The target was a gamma-glutamylcyclotransferase from Pseudomonadota. Its site was a mostly helical surface near the start of the chain shown, rich in nonpolar side chains but also carrying arginines.

Target sequence: MLNVSLPKRQLVSRYRLPRRLRFIWVSIAIRAWPLAQLWYRSWGLRLNGGPEDQVWYFAYGANMHDSAFIERRRMRPTEWRVGRLSGYRLRFNLNGIPRGRAAPANIEKDTGSEVWGVIYKITLRELVRLNVTEGVPGPGYQPVELETEDSNGHVVVAVSYVAEGNSKDGKPSLRYINLLRDGAREHALPPHWIAHLEGVDHAD

Starting minibinder, 76 residues: MSKLFRKFMQNFFSLAKKIMDGSASIEELRKDYENLKKLFRKLAKKHGDESKVDKYLDELEKFFRKLGRKYKINFL

Predicted starting complex, target first:
């Protein structure tokens, strides 16, 4: 039997930081832009240009829903497309916070699988700002660069958030999975993906 | 993440936490802040941004003065 113990990623911070400290850091990194650029290079990513230059962001969770991404997060994407990510699968293998809360979405490599989502064109400032709500810096989600495909089959390189999850899945809340389902419908993701999301068990 | 940048981030959060908690003397806060500026200058040299260093150090100072004022600690 192969015992696979996935090592923790040591990209940024090993400690959970209060939201206030994450907001403070993100705020200064945006104002002193070289800090943001250095920060992203620590993940092997490049923020090419200044804060108003644009980048693609791949959303596969609650940020597919306009009320989450545009209204609550105050993001102003200039464009969006349906995106397909080959070689990954959707999981709910992260701990809720606090303990006992429903599991949030995650993606992990899985040959032969796929994940559908929304790719949003946003500013680099907006991308860095997402870190506050994604719990970055922290031990969970980390930004990564992924090769997605749009509806015309063109490769769109996008940033997304991926965590090293538990071996076992938890369940999202009904409210949470409905954000994914509704966001998928809002953006006309393929019927087979919407059906997949409808089949996800929930904690309620 | 480069070792230098990780050290800068850790020292930044440590200093902010000490101010917010009131857990350090003014002398310790000043010493930590001088070290943080040294780390920032090293980072700027590594990335070839020396012409903007003073501007970004001004932003860093404004931030910590504001944080200190909020928590009633004047160490700068």
């Amino acid at each position: 039997m192969l015992n696979v113990s996935l090592p923790k990623r040591q990209l940024v911070s090993r400690y959970r930081l209060p939201r206030r400290l994450r907001f403070i850091w993100v705020s200064i990194a945006i104002r002193a832009w070289p800090l943001a650029q250095l920060w992203y290079r620590s993940w092997g990513l490049r923020l090419n240009g200044g804060p108003e230059d644009q980048v693609w962001y791949f959303a596969y969770g609650a940020n597919m829903h306009d009320s989450a991404f545009i209204e609550r997060r105050r993001m102003r994407p200039t464009e969006w497309r349906v995106g397909r990510l080959s070689g990954y699968r959707l999981r709910f293998n992260l701990n809720g916070i606090p303990r006992g809360r429903a599991a949030p979405a995650n993606i992990e490599k899985d040959t032969g699988s796929e994940v559908w989502g929304v790719i949003y064109k946003i500013t680099l400032r907006e991308l860095v700002r997402l870190n506050v709500t994604e719990g970055v810096p922290g031990p969970g989600y980390q930004p990564v660069e992924l090769e997605t495909e749009d509806s015309n089959g063109h490769v769109v390189v996008a940033v997304s958030y991926v965590a090293e999850g538990n071996s076992k899945d938890g369940k999202p809340s009904l409210r949470y999975i409905n954000l994914l389902r509704d966001g998928a419908r809002e953006h006309a993701l393929p019927p087979h993906w919407i059906a997949h999301l409808e089949g996800v068990d929930h904690a309620d | 993440m480069s070792k230098l940048f990780r050290k800068f981030m850790q020292n930044f959060f440590s200093l902010a936490k000490k101010i917010m908690d009131g857990s350090a003397s003014i002398e310790e806060l000043r010493k930590d802040y001088e070290n943080l500026k040294k780390l920032f200058r090293k980072l700027a040299k590594k990335h070839g941004d020396e012409s903007k260093v003073d501007k970004y150090l001004d932003e860093l100072e404004k931030f910590f003065r504001k944080l200190g004022r909020k928590y009633k600690i004047n160490f700068l």

Nothing was measured experimentally; all structures and binding effects were computational predictions. Each design made one swap in the parent, meaning the best binder up to that point.

## Design 1: M9R

M9R loosened the binder's predicted hold on the target and was dropped. Met9, in binder helix 1, had nestled against target Val12, Trp25 and Trp39. The arginine variant could not be placed reliably, perhaps because this greasy patch offered its charge no partner.

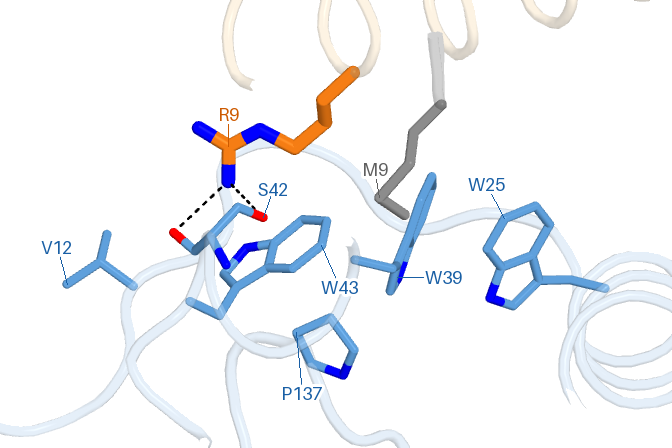
M9R, with the old side chain gray, the new one orange and target residues, including Val12, Trp25 and Trp39, blue. Only one of the repeated predictions is pictured each time, with dashes for its possible hydrogen bonds; a bond that most other predictions lack is treated as absent in the text.

## Design 2: Y56W

The model indicated that Y56W weakened the interface, so the parent stayed. Tyr56, in binder helix 3, had rested on target Ala32 and Pro34. Tryptophan left the complex uncertain; its larger ring may have fitted poorly there.

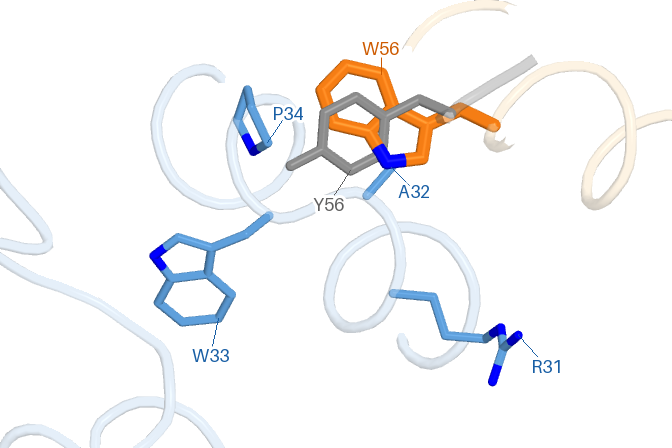
Y56W beside target Arg31, Ala32, Trp33 and Pro34.

## Design 3: E59R

Introducing E59R lowered predicted binding, and the swap was discarded. Glu59, in binder helix 3, had formed a salt bridge with target Arg31. No dependable arrangement emerged after the charge reversal, which plausibly turned attraction into repulsion.

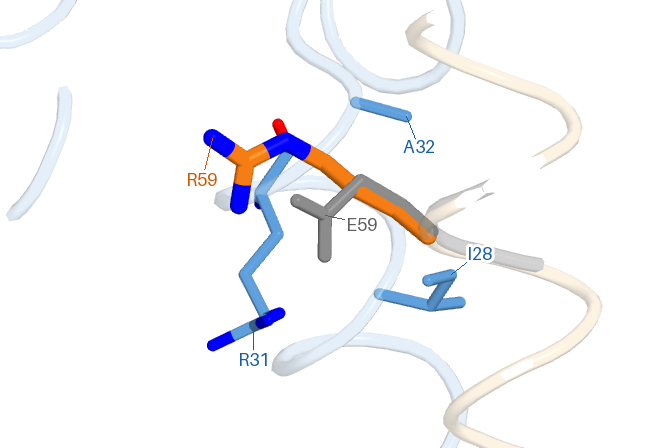
E59R laid onto the parent's pose, with target Ile28, Arg31 and Ala32.

## Design 4: L43A

With L43A swapped in, the design was expected to bind much like the parent, which was retained. Both side chains, in binder helix 2, only grazed target Leu38. The binder shifted, however: its Met1 met target Trp43, its Phe5 reached target Ser42, and its Ser2 made a backbone hydrogen bond with that serine. Binder Phe8, Phe12 and Tyr56 lost touch with target Leu35, Ile24 and Ala32, respectively, possibly cancelling those gains.

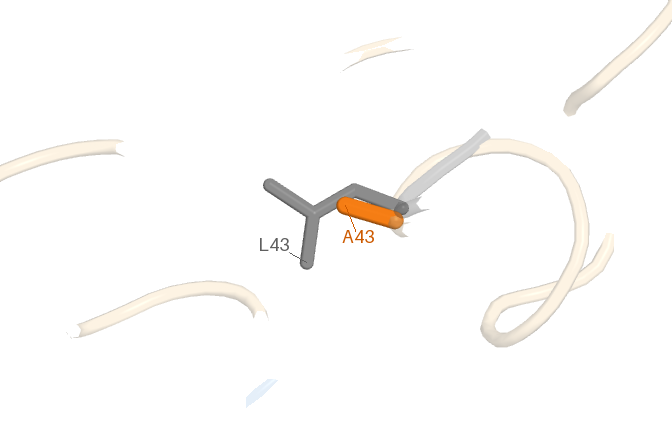
L43A, with the parent laid onto the new pose.

## Design 5: M9F

As far as computed binding went, M9F was detrimental, and methionine stayed. The binder's packing against target Val12, Trp25 and Trp39 gave way to an uncertain placement. A rigid ring may have followed that surface less well than a flexible chain.

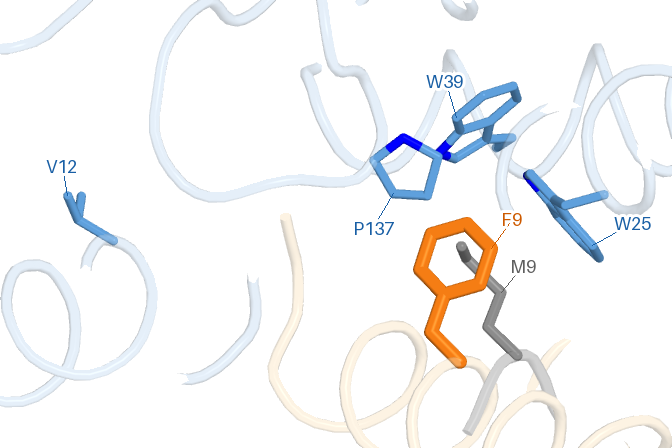
M9F among target Val12, Trp25, Trp39 and Pro137.

## Design 6: L43R

L43R seemed to hurt binding in the prediction and was set aside. Binder Leu43 had only brushed target Leu38, yet arginine yielded no convincing complex. Since alanine had been tolerated, added charge or length was a likelier cause than the loss of leucine.

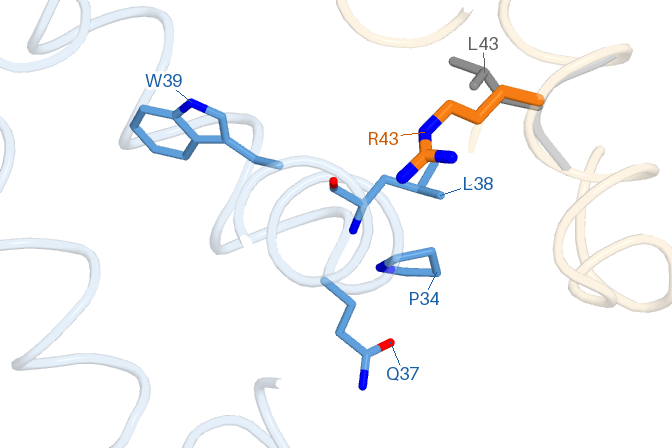
L43R laid onto the parent's pose, near target Pro34, Gln37, Leu38 and Trp39.

## Design 7: F5L

F5L tightened the binder's predicted hold, and this design became the parent. Phe5, in binder helix 1, had touched target Trp25, Leu38 and Trp39, whereas leucine kept only Leu38. The reduced contact did not explain the gain, though a smaller side chain may have sat more comfortably.

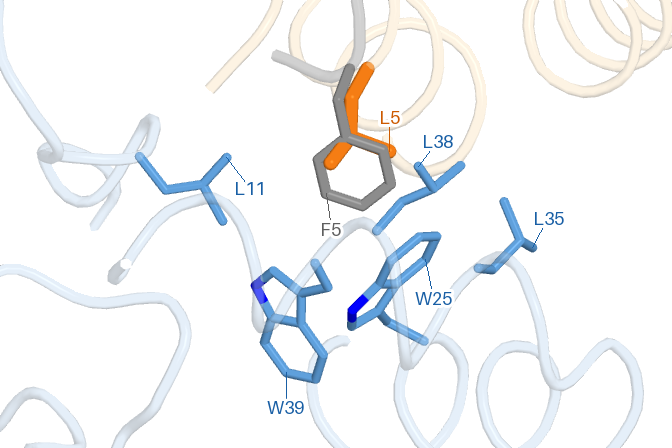
F5L near target Trp25, Leu38 and Trp39.

## Design 8: L5M

According to the model, L5M greatly weakened the interface, so leucine remained. Binder Leu5 had leaned on target Leu38; with methionine, the binding geometry was unresolved. All the residues tried here were nonpolar, suggesting that leucine's compact, branched shape mattered.

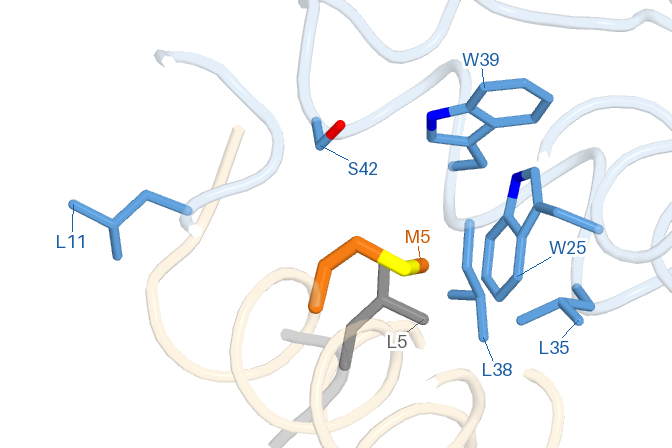
L5M near target Trp25, Leu38, Trp39 and Ser42.

## Design 9: F13I

Introducing F13I sharply lowered predicted binding, and the swap was dropped. Phe13, in binder helix 1, had spanned target Leu17, Leu21, Trp25 and Pro137. The variant had no trustworthy placement, perhaps because isoleucine, shorter and branched near the backbone, lacked the reach.

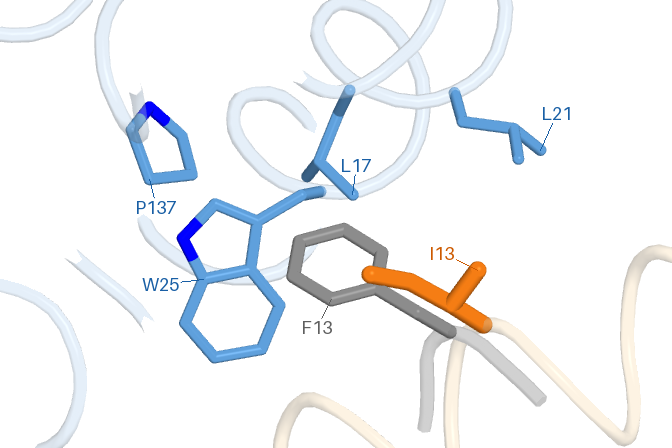
F13I among target Leu17, Leu21, Trp25 and Pro137.

## Design 10: D49A

With D49A swapped in, the design ended up a weaker predicted binder and was not kept. Asp49, in a binder loop, had lain against target Pro34. Alanine left the docking uncertain; it may have been too small to maintain that contact.

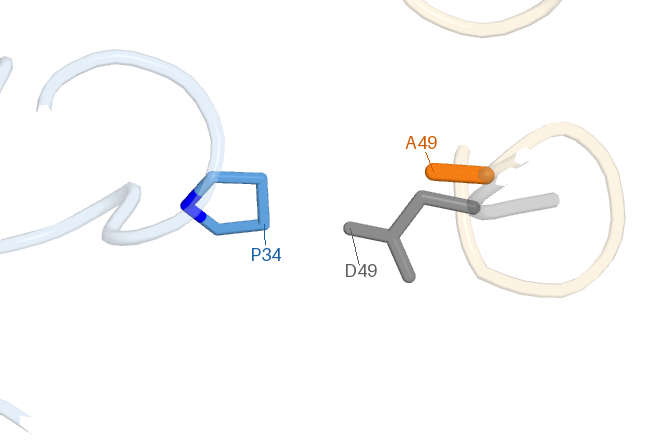
D49A beside target Pro34.

## Design 11: I26P

For modelled binding, I26P was beneficial, and it was carried forward. Neither residue, in binder helix 2, touched the target consistently, although binder Met1 gained contact with target Gln10. Proline restricts the backbone and might have adjusted the helix, but the contacts offered no clear explanation.

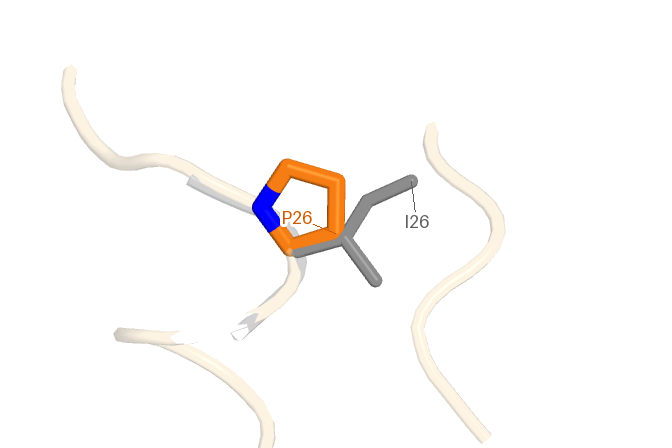
I26P, with no target residue close enough to be drawn.

## Design 12: D49F

D49F appeared to help predicted binding greatly, making this design the parent. Binder Asp49 had by now only skimmed target Pro34, whereas phenylalanine packed against it. Aromatic faces pair well with proline rings, a plausible source of the gain. Elsewhere, binder Met20 gained contact with target Leu21, binder Met1 left target Gln10, and binder Tyr71 lost its hydrogen bond to target Arg20.

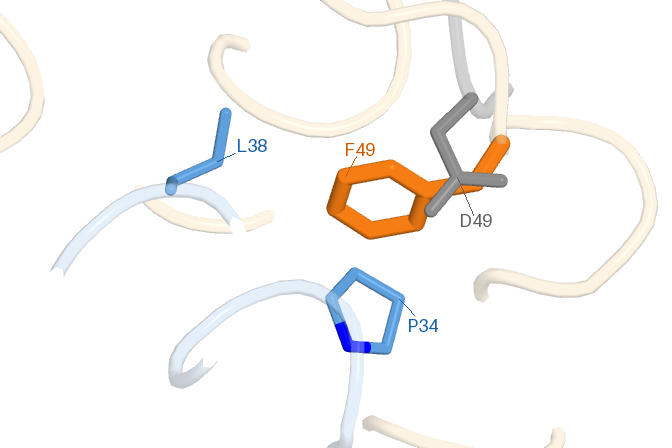
D49F beside target Pro34 and Leu38.

## Design 13: M9F

M9F, repeated on the current parent, left the predicted hold looser and was rejected. The ring kept target Val12 and Trp25 and reached Leu11 and Pro137, but lost Trp39. Binder Lys17 and Glu59 also met target Leu21 and Arg31, respectively. These additions apparently did not make up for methionine's fit.

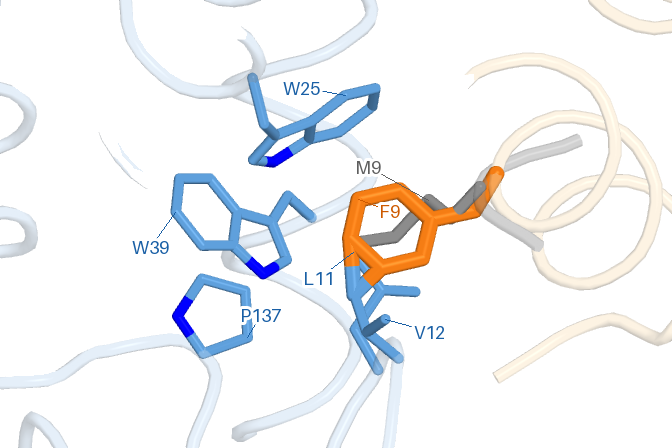
M9F among target Leu11, Val12, Trp25, Trp39 and Pro137.

## Design 14: Y56F

The model said that Y56F weakened the interface, so tyrosine stayed. Without its hydroxyl, the ring kept target Ala32 but traded Pro34 for Ile28. Binder Met1 also parted from target Leu11, and binder Phe40 from target Leu35. Together with the tryptophan result, this suggested that tyrosine's particular size and polar tip helped seat the ring.

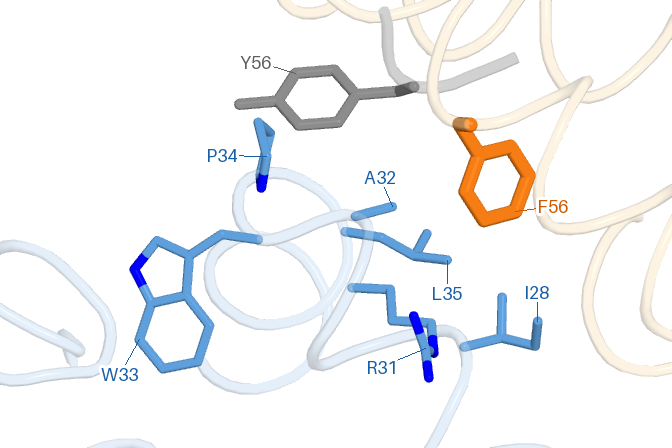
Y56F near target Ile28, Ala32, Pro34 and Leu35.

## Design 15: F12K

Introducing F12K cut computed binding severely, and the parent stood. Phe12, in binder helix 1, had covered target Ile24, Trp25 and Ile28. Lysine produced no credible complex, probably because it replaced a broad nonpolar face with a charge that was costly to bury.

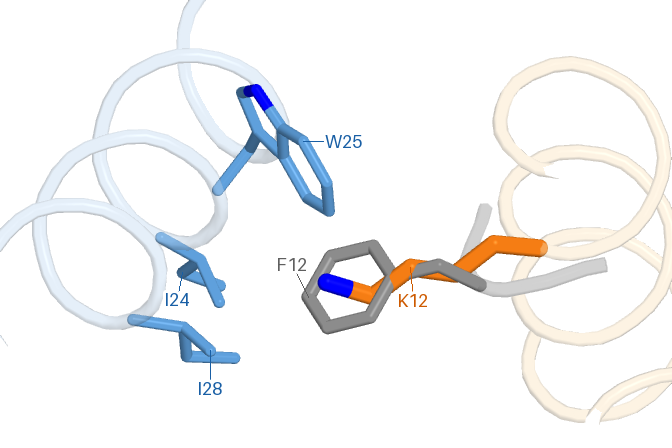
F12K against target Ile24, Trp25 and Ile28.

## Design 16: F13M

Swapping in F13M gave predicted binding much like the parent's, so phenylalanine was retained. Methionine held target Leu17 and Trp25 but gave up Val12, Leu21 and Pro137, while binder Lys66 came near the similarly charged target Arg31. Unlike isoleucine, its long, unbranched chain may have reached far enough to preserve the essential packing.

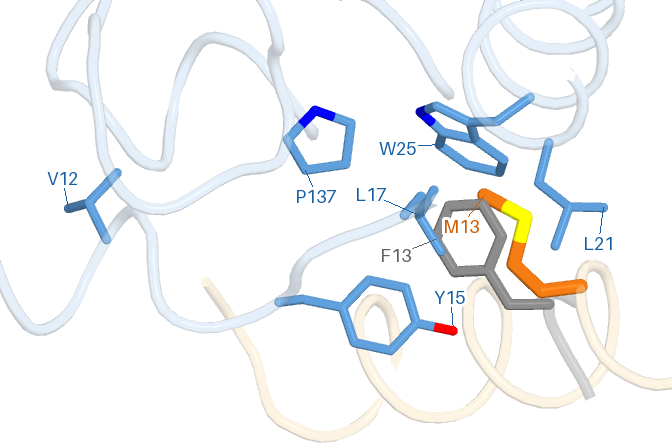
F13M among target Val12, Leu17, Leu21, Trp25 and Pro137.

## Design 17: F49W

As far as predicted binding went, F49W was roughly neutral and was not adopted. Either ring lay against target Pro34, though with tryptophan binder Met1 lost target Leu11. Phenylalanine seemingly already supplied as much aromatic surface as the proline could use.

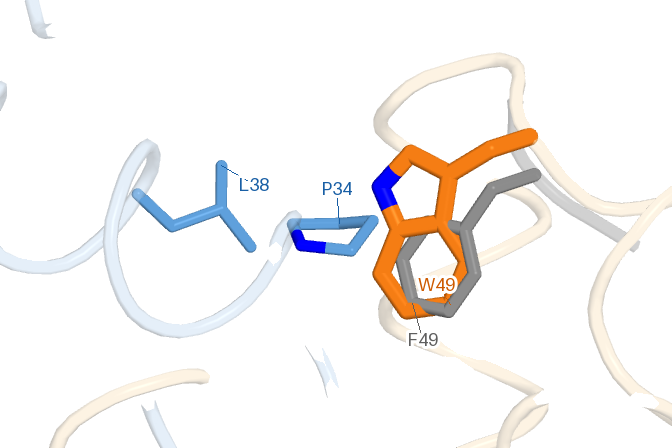
F49W beside target Pro34 and Leu38.

## The final binder and the target's preferences

Design 12 was the best overall. It carried F5L, I26P and D49F, had a confidently modelled interface, and was predicted to bind far better than the start.

Final sequence: MSKLLRKFMQNFFSLAKKIMDGSASPEELRKDYENLKKLFRKLAKKHGFESKVDKYLDELEKFFRKLGRKYKINFL

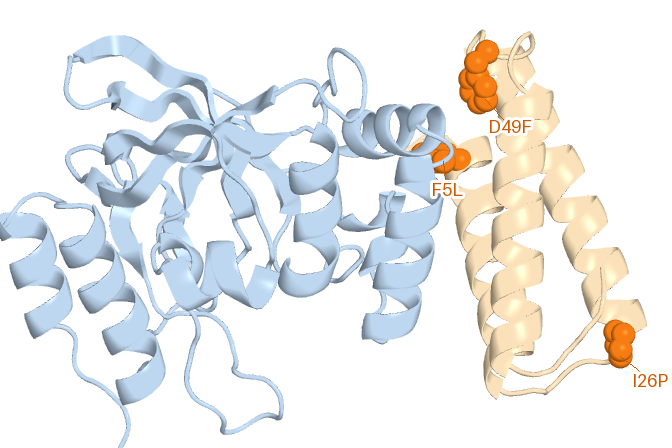
The final complex, with the target pale blue, the binder pale orange and side chains that differ from the start as orange spheres.

The predictions favored a nonpolar face on binder helix 1, centered on target Trp25, with each side chain matched in shape: compact leucine at position 5, flexible methionine at 9, phenylalanine at 12, and phenylalanine or methionine at 13. Around target Pro34, they favored an aromatic ring at binder position 49 and tyrosine at 56. Proline at binder position 26 helped without steady contact. Binder Met1, Phe8, Met20, Phe40, His47, Leu60, Phe63 and Leu67 completed the interface but were never varied.

The predictions argued against positive charge at binder positions 9, 12 and 43, and at 59 near target Arg31. They also disfavored methionine or phenylalanine at binder position 5, phenylalanine at 9, isoleucine at 13, alanine or aspartate at 49, and tryptophan or phenylalanine at 56. On this surface, modelled binding appeared to depend on how well a nonpolar side chain fitted, and extra bulk alone was no advantage.